Engineer: The target is Lupus La protein, with this sequence: MRGSHHHHHHGSLEEKIGCLLKFSGDLDDQTCREDLHILFSNHGEIKWIDFVRGAKEGIILFKEKAKEALGKAKDANNGNLQLRNKEVTWEVLEGEVEKEALKKIIEDQQESLNKWKSKGR

The starting design is a 68-residue minibinder: SEEEEEIRRIANELEKYIDVIFNILEDYIESSGPENAEEIKRIITKIKQYLYSIVDRIYVLLMAILSQ

How does it sit?

Analyst: All structures and binding changes here are computed, and none is confirmed by measurement. Binder helix 1 runs across target Arg53, Arg33, Trp48, Leu113 and Trp116. Helix 2 rests its tyrosines against target Arg33, His37 and Arg53.

Engineer: What does isoleucine 24 to methionine do, in helix 1?

Analyst: Ile24 lies against target Leu113. Computed binding stays about level, so the starting design remains the baseline. The variant's placement is too uncertain to say why.

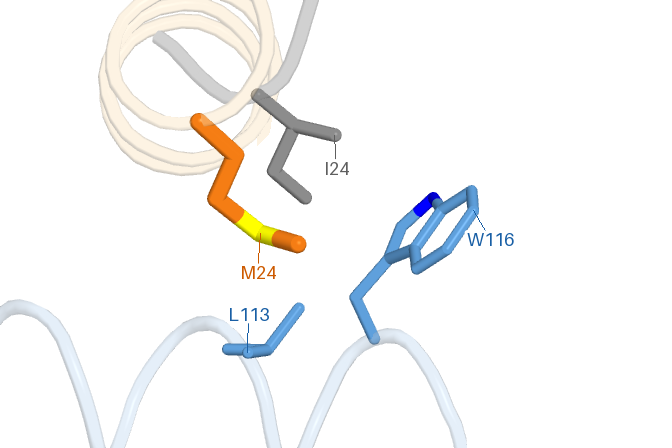
Isoleucine 24 to methionine near target Leu113 and Trp116, with the old side chain gray, the new one orange and target residues blue. The close-ups each come from a single predicted structure, whose polar contacts are dashed; the text goes by what most predictions agree on, which may be fewer bonds.

Engineer: And lysine 41 to arginine, in helix 2?

Analyst: Lys41 sits near another positive charge, target Lys63. The substitution is predicted to be harmless, but is not kept. Arginine leaves the like charges together, which probably explains the tie.

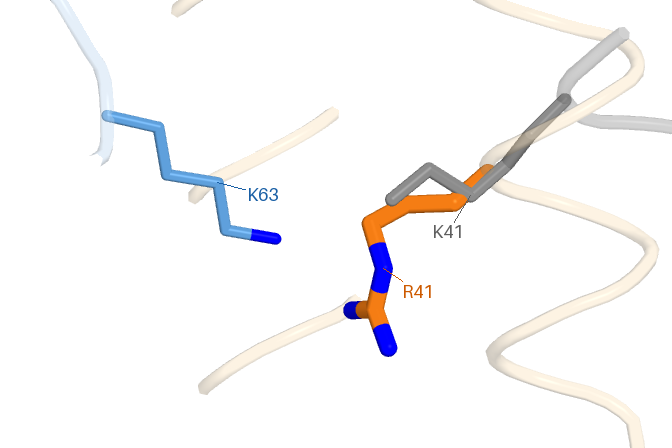
Lysine 41 to arginine, beside target Lys63.

Engineer: What about glutamate 30 to methionine with serine 53 to proline?

Analyst: Glu30 in helix 1 forms a salt bridge with target Lys63 but also neighbors target Glu45, while Ser53 in helix 2 grazes target Glu34. The predicted effect is neutral, and the baseline stands. Proline usually strains a helix, but there is no dependable structure to interpret.

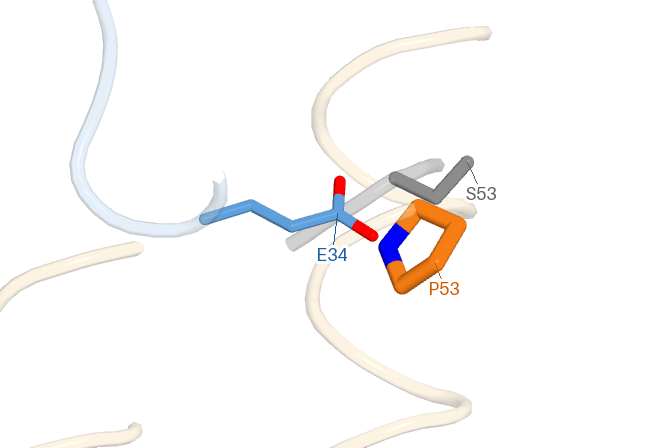
Serine 53 to proline, beside target Glu34.

Engineer: How does aspartate 19 to tryptophan fare?

Analyst: Asp19, in helix 1, pairs with target Arg33 and touches target Trp48. This is a predicted loss, so aspartate stays. The new contacts are uncertain, though the large ring may crowd this spot.

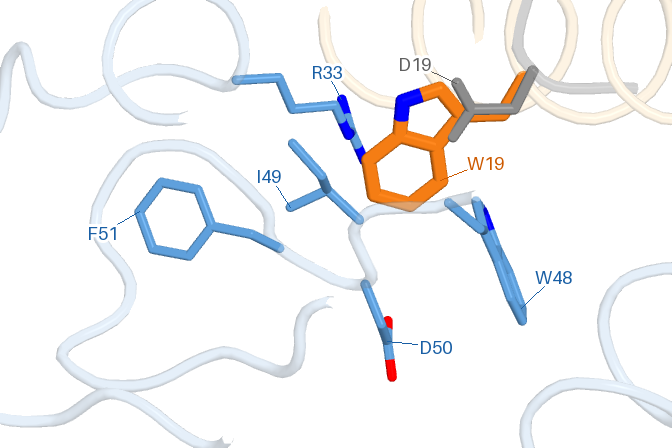
Aspartate 19 to tryptophan, among target Arg33, Trp48 and Ile49.

Engineer: And aspartate 27 to glycine with tyrosine 59 to arginine?

Analyst: Asp27 in helix 1 brushes target Lys47, and Tyr59 in helix 2 leans on target Arg53. Computed binding goes down, and both substitutions are dropped. With no reliable placement, a looser helix from glycine and repulsion between arginines are only guesses.

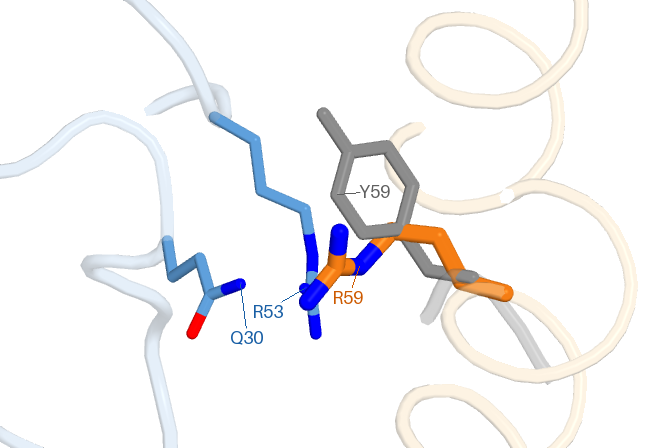
Tyrosine 59 to arginine, near target Gln30 and Arg53.

Engineer: What happens with glutamate 15 to aspartate?

Analyst: Glu15, in helix 1, forms salt bridges with target Arg33 and Arg53. Predicted binding hardly moves, so glutamate remains. Keeping the charge may be enough, although the geometry is unresolved.

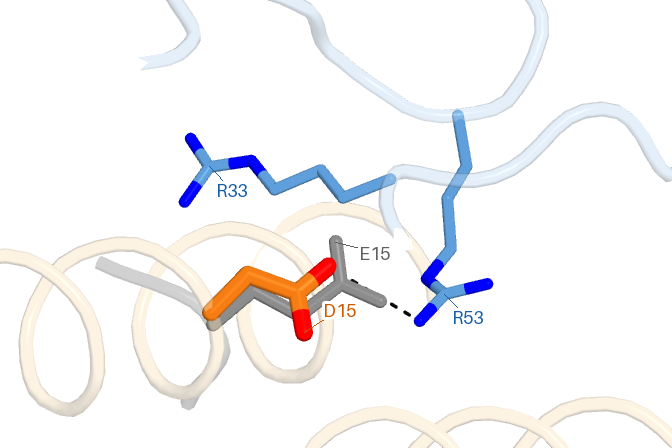
Glutamate 15 to aspartate, with target Arg33 and Arg53.

Engineer: And alanine 11 to glycine, a turn away?

Analyst: Ala11 only skims target Arg53. The model shows neither gain nor loss, and alanine stays. The methyl group may contribute little, but the variant cannot be placed with confidence.

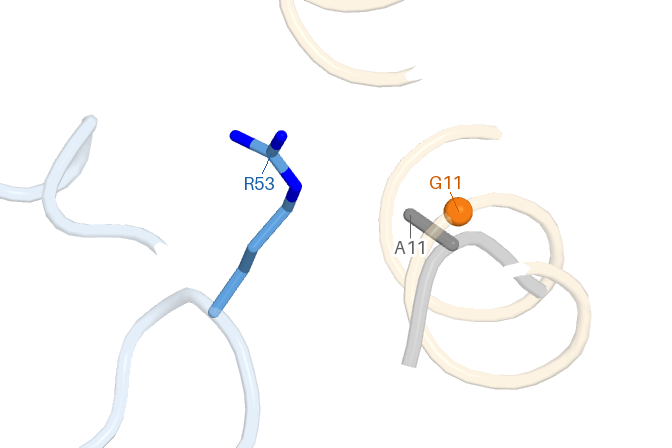
Alanine 11 to glycine, beside target Arg53.

Engineer: What about asparagine 12 to aspartate, next door?

Analyst: Asn12 rests on target Val52 and hydrogen-bonds to the backbone of target Arg53. The predicted gain is large, and this becomes the baseline. Asp12 keeps both contacts and adds salt bridges to target Arg33 and Arg53, while binder Asp19 gives up its bridge to Arg33. A negative charge on nearly the same shape probably suits this basic patch.

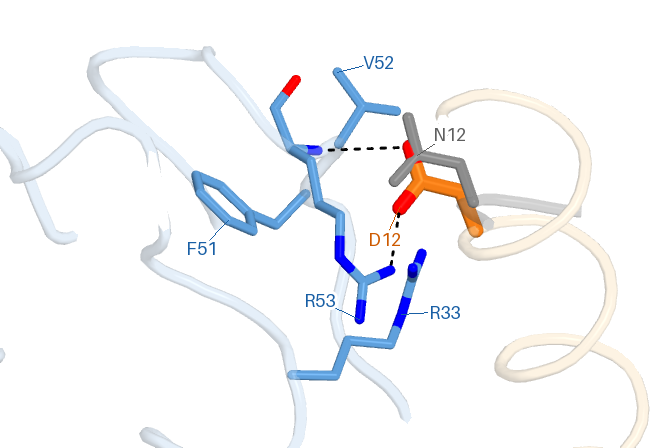
Asparagine 12 to aspartate, among target Arg33, Val52 and Arg53.

Engineer: How about lysine 48 to glutamine, in helix 2?

Analyst: Binder Lys48 just reaches target Ile46. The substitution is predicted to be harmful and is discarded. Glutamine finds no lasting contact, and target Arg33 switches its salt bridge from binder Asp12 to Asp19, so the cost may be indirect.

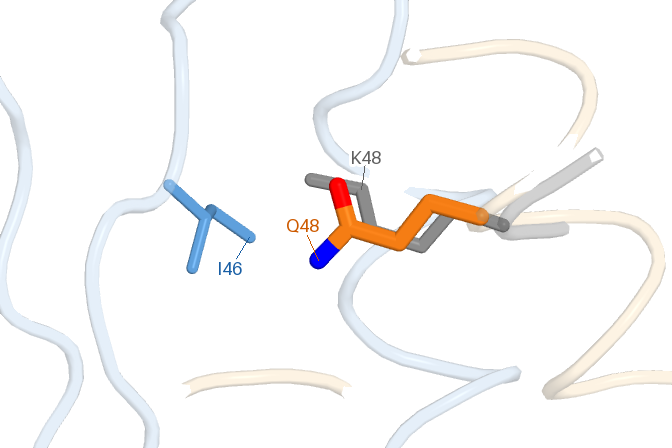
Lysine 48 to glutamine, near target Ile46.

Engineer: And tyrosine 52 to phenylalanine?

Analyst: Tyr52, in helix 2, lies against target Glu34 and His37, hydrogen-bonding to the histidine. Computed binding is about the same, leaving the baseline unchanged. Phenylalanine keeps the packing without the hydrogen bond, suggesting that the hydroxyl is dispensable.

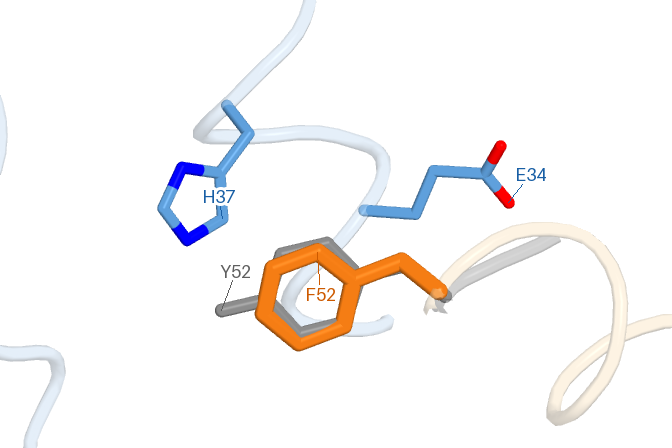
Tyrosine 52 to phenylalanine, with target Glu34 and His37.

Engineer: What of lysine 16 to isoleucine with glutamate 30 to serine?

Analyst: Lys16, in helix 1, touches target Arg33 and Trp48, and Glu30 pairs with target Lys63. By the model, this variant is less likely to bind, so it is set aside. Ile16 scarcely reaches target Arg33 and Ser112, Ser30 has no steady partner, and binder Asp12 loses its bridge to Arg33. Either substitution could be responsible.

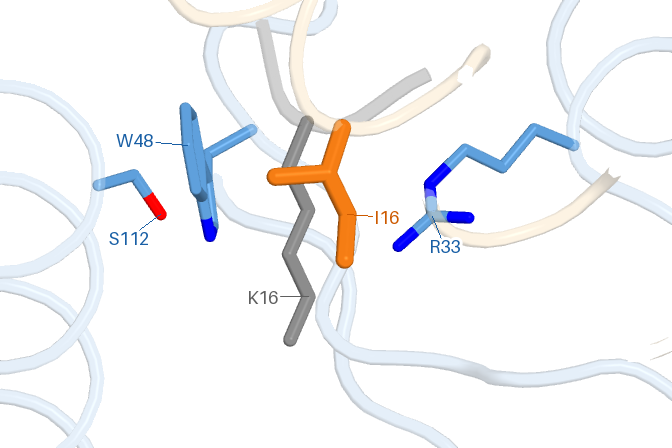
Lysine 16 to isoleucine, near target Arg33, Trp48 and Ser112.

Engineer: And glutamate 15 to tyrosine?

Analyst: Glu15 bridges target Arg33 and Arg53. The predicted effect is negative, so glutamate stays. Tyrosine touches Arg33 but forms neither salt bridge, and binder Asp12 loses its bonds to Arg53. Since aspartate is tolerated at position 15, charge seems to be what counts.

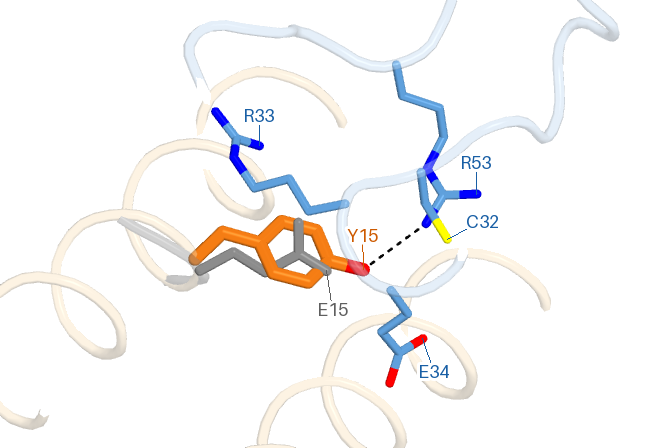
Glutamate 15 to tyrosine, among target Arg33, Glu34 and Arg53.

Engineer: What does aspartate 12 to valine do?

Analyst: Asp12 engages those same arginines and target Val52. Computed binding goes down sharply, and the variant is rejected. Valine still touches Val52 but cannot make the salt bridges or the hydrogen bond, which likely accounts for the drop.

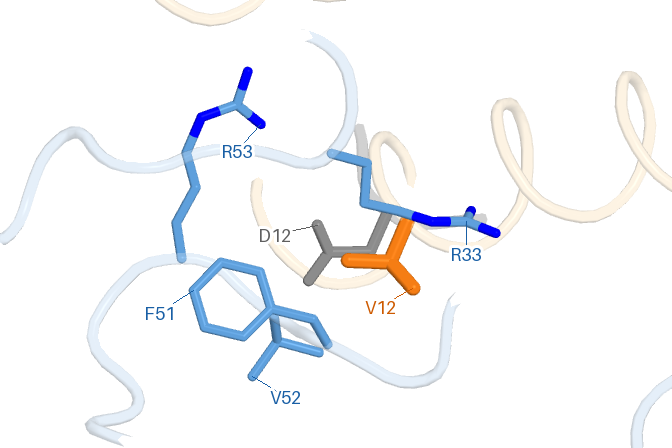
Aspartate 12 to valine, among target Arg33, Val52 and Arg53.

Engineer: And valine 20 to isoleucine?

Analyst: Val20, in helix 1, nestles against target Trp48 and Leu113. The result is a predicted loss, so valine is retained. Isoleucine also reaches target Ser112, but binder Lys16 and Tyr17 lose their packing against target Arg33 and Lys115, respectively. The extra bulk may nudge the helix out of position.

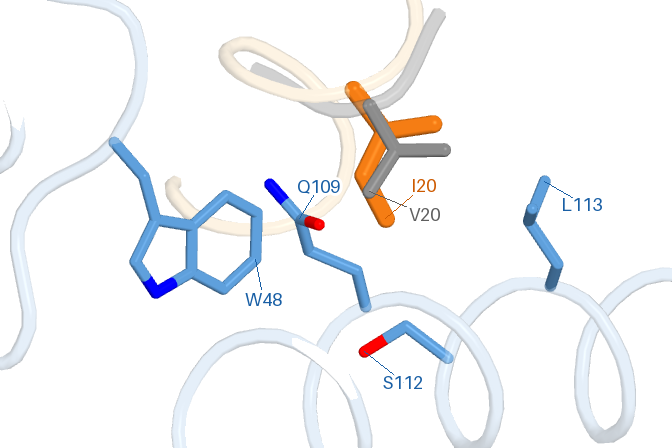
Valine 20 to isoleucine, with target Trp48, Ser112 and Leu113.

Engineer: What about glutamine 49 to leucine with aspartate 56 to arginine, both in helix 2?

Analyst: Gln49 lightly touches target Glu34, His37 and Ile38. Asp56 pairs with target Arg53 but sits near the like charge of Glu34. Computed binding goes up greatly, and both substitutions enter the baseline. Leu49 settles against His37. Arg56 forms salt bridges with target Glu34 and Asp35 and hydrogen-bonds to the backbone of target Gln30, though it approaches target Arg84. Better charge matching and added packing may both contribute, but their shares cannot be separated.

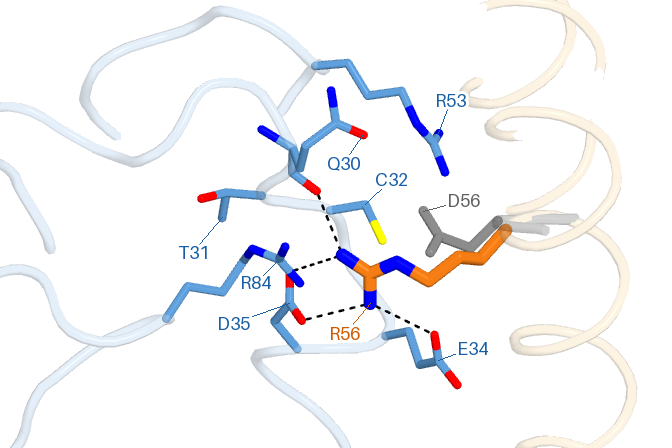
Aspartate 56 to arginine, among target Gln30, Glu34, Asp35, Arg53 and Arg84.

Engineer: And lysine 16 to tyrosine with glutamate 30 to histidine?

Analyst: Lys16 still lies against target Arg33 and Trp48, and Glu30 bridges to target Lys63. A large predicted loss rules the pair out. Tyr16 keeps that packing and adds target Ser112, but His30 holds no stable contact, and binder Glu15 lets go of Arg33. The ring may disturb the arginine patch, the missing Lys63 bridge may matter, or both.

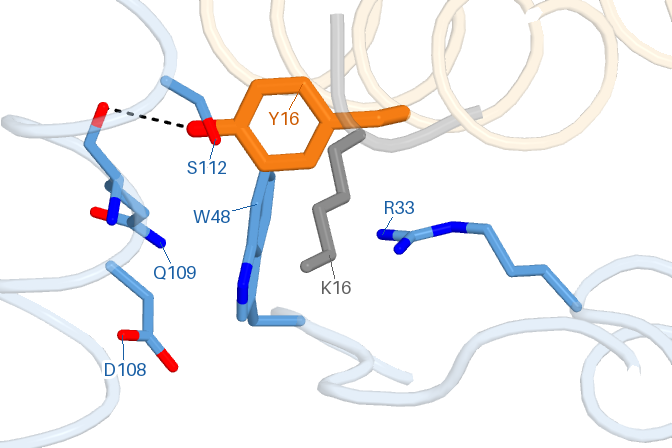
Lysine 16 to tyrosine, near target Arg33, Trp48 and Ser112.

Engineer: How does aspartate 19 to glutamine fare?

Analyst: In this baseline, Asp19 only rests on target Trp48. The substitution is predicted to be helpful and is carried forward. Gln19 keeps that contact and hydrogen-bonds to the backbone of target Ile49, while binder Lys16 leaves target Arg33 to pair with target Asp108. A longer, neutral side chain probably fits better than an unpaired acid.

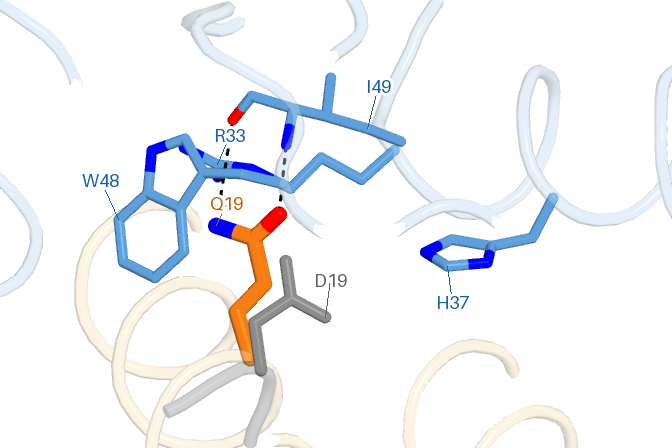
Aspartate 19 to glutamine, among target Arg33, Trp48 and Ile49.

Engineer: And glutamine 19 to methionine?

Analyst: Gln19 has those contacts with target Trp48 and Ile49. No real change is predicted, so glutamine stays. Methionine lies against target Arg33, Trp48 and Ile49, and that packing may offset the lost hydrogen bond.

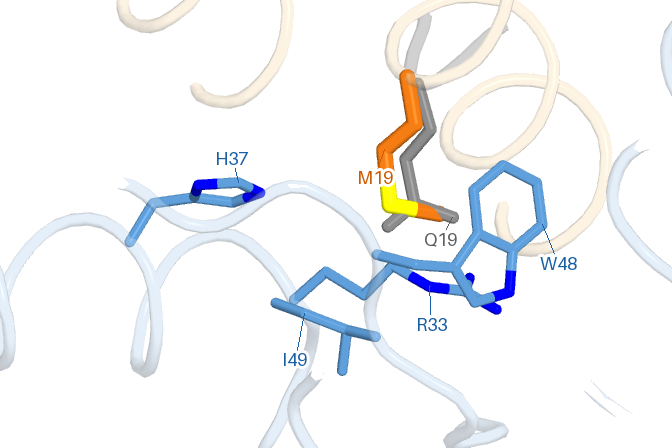
Glutamine 19 to methionine, among target Arg33, Trp48 and Ile49.

Engineer: Which design comes out best overall?

Analyst: The one carrying Asp12, Gln19, Leu49 and Arg56: SEEEEEIRRIADELEKYIQVIFNILEDYIESSGPENAEEIKRIITKIKLYLYSIVRRIYVLLMAILSQ

Its interface is modelled with confidence, and its predicted gain over the start is large.

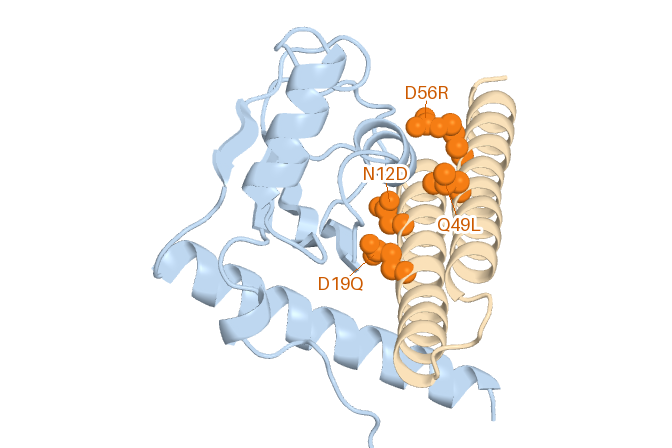
The final complex, with the target pale blue, the binder pale orange and side chains that differ from the start as orange spheres.

Engineer: So what does this target want from a binder?

Analyst: The predictions favor acids at binder positions 12 and 15, facing target Arg33 and Arg53. Beside target Trp48, they prefer a compact valine at 20 and a flexible, neutral glutamine or methionine at 19. On helix 2, they favor Leu49 against target His37 together with Arg56 facing target Glu34 and Asp35, and accept either tyrosine or phenylalanine at 52.

They disfavor hydrophobic or aromatic replacements for the acids at 12 and 15, tryptophan at 19, isoleucine at 20 and glutamine at 48. Replacing binder Lys16 with Glu30 also changed, or Tyr59 with Asp27 also changed, looks costly too, though that evidence applies only to the pairs.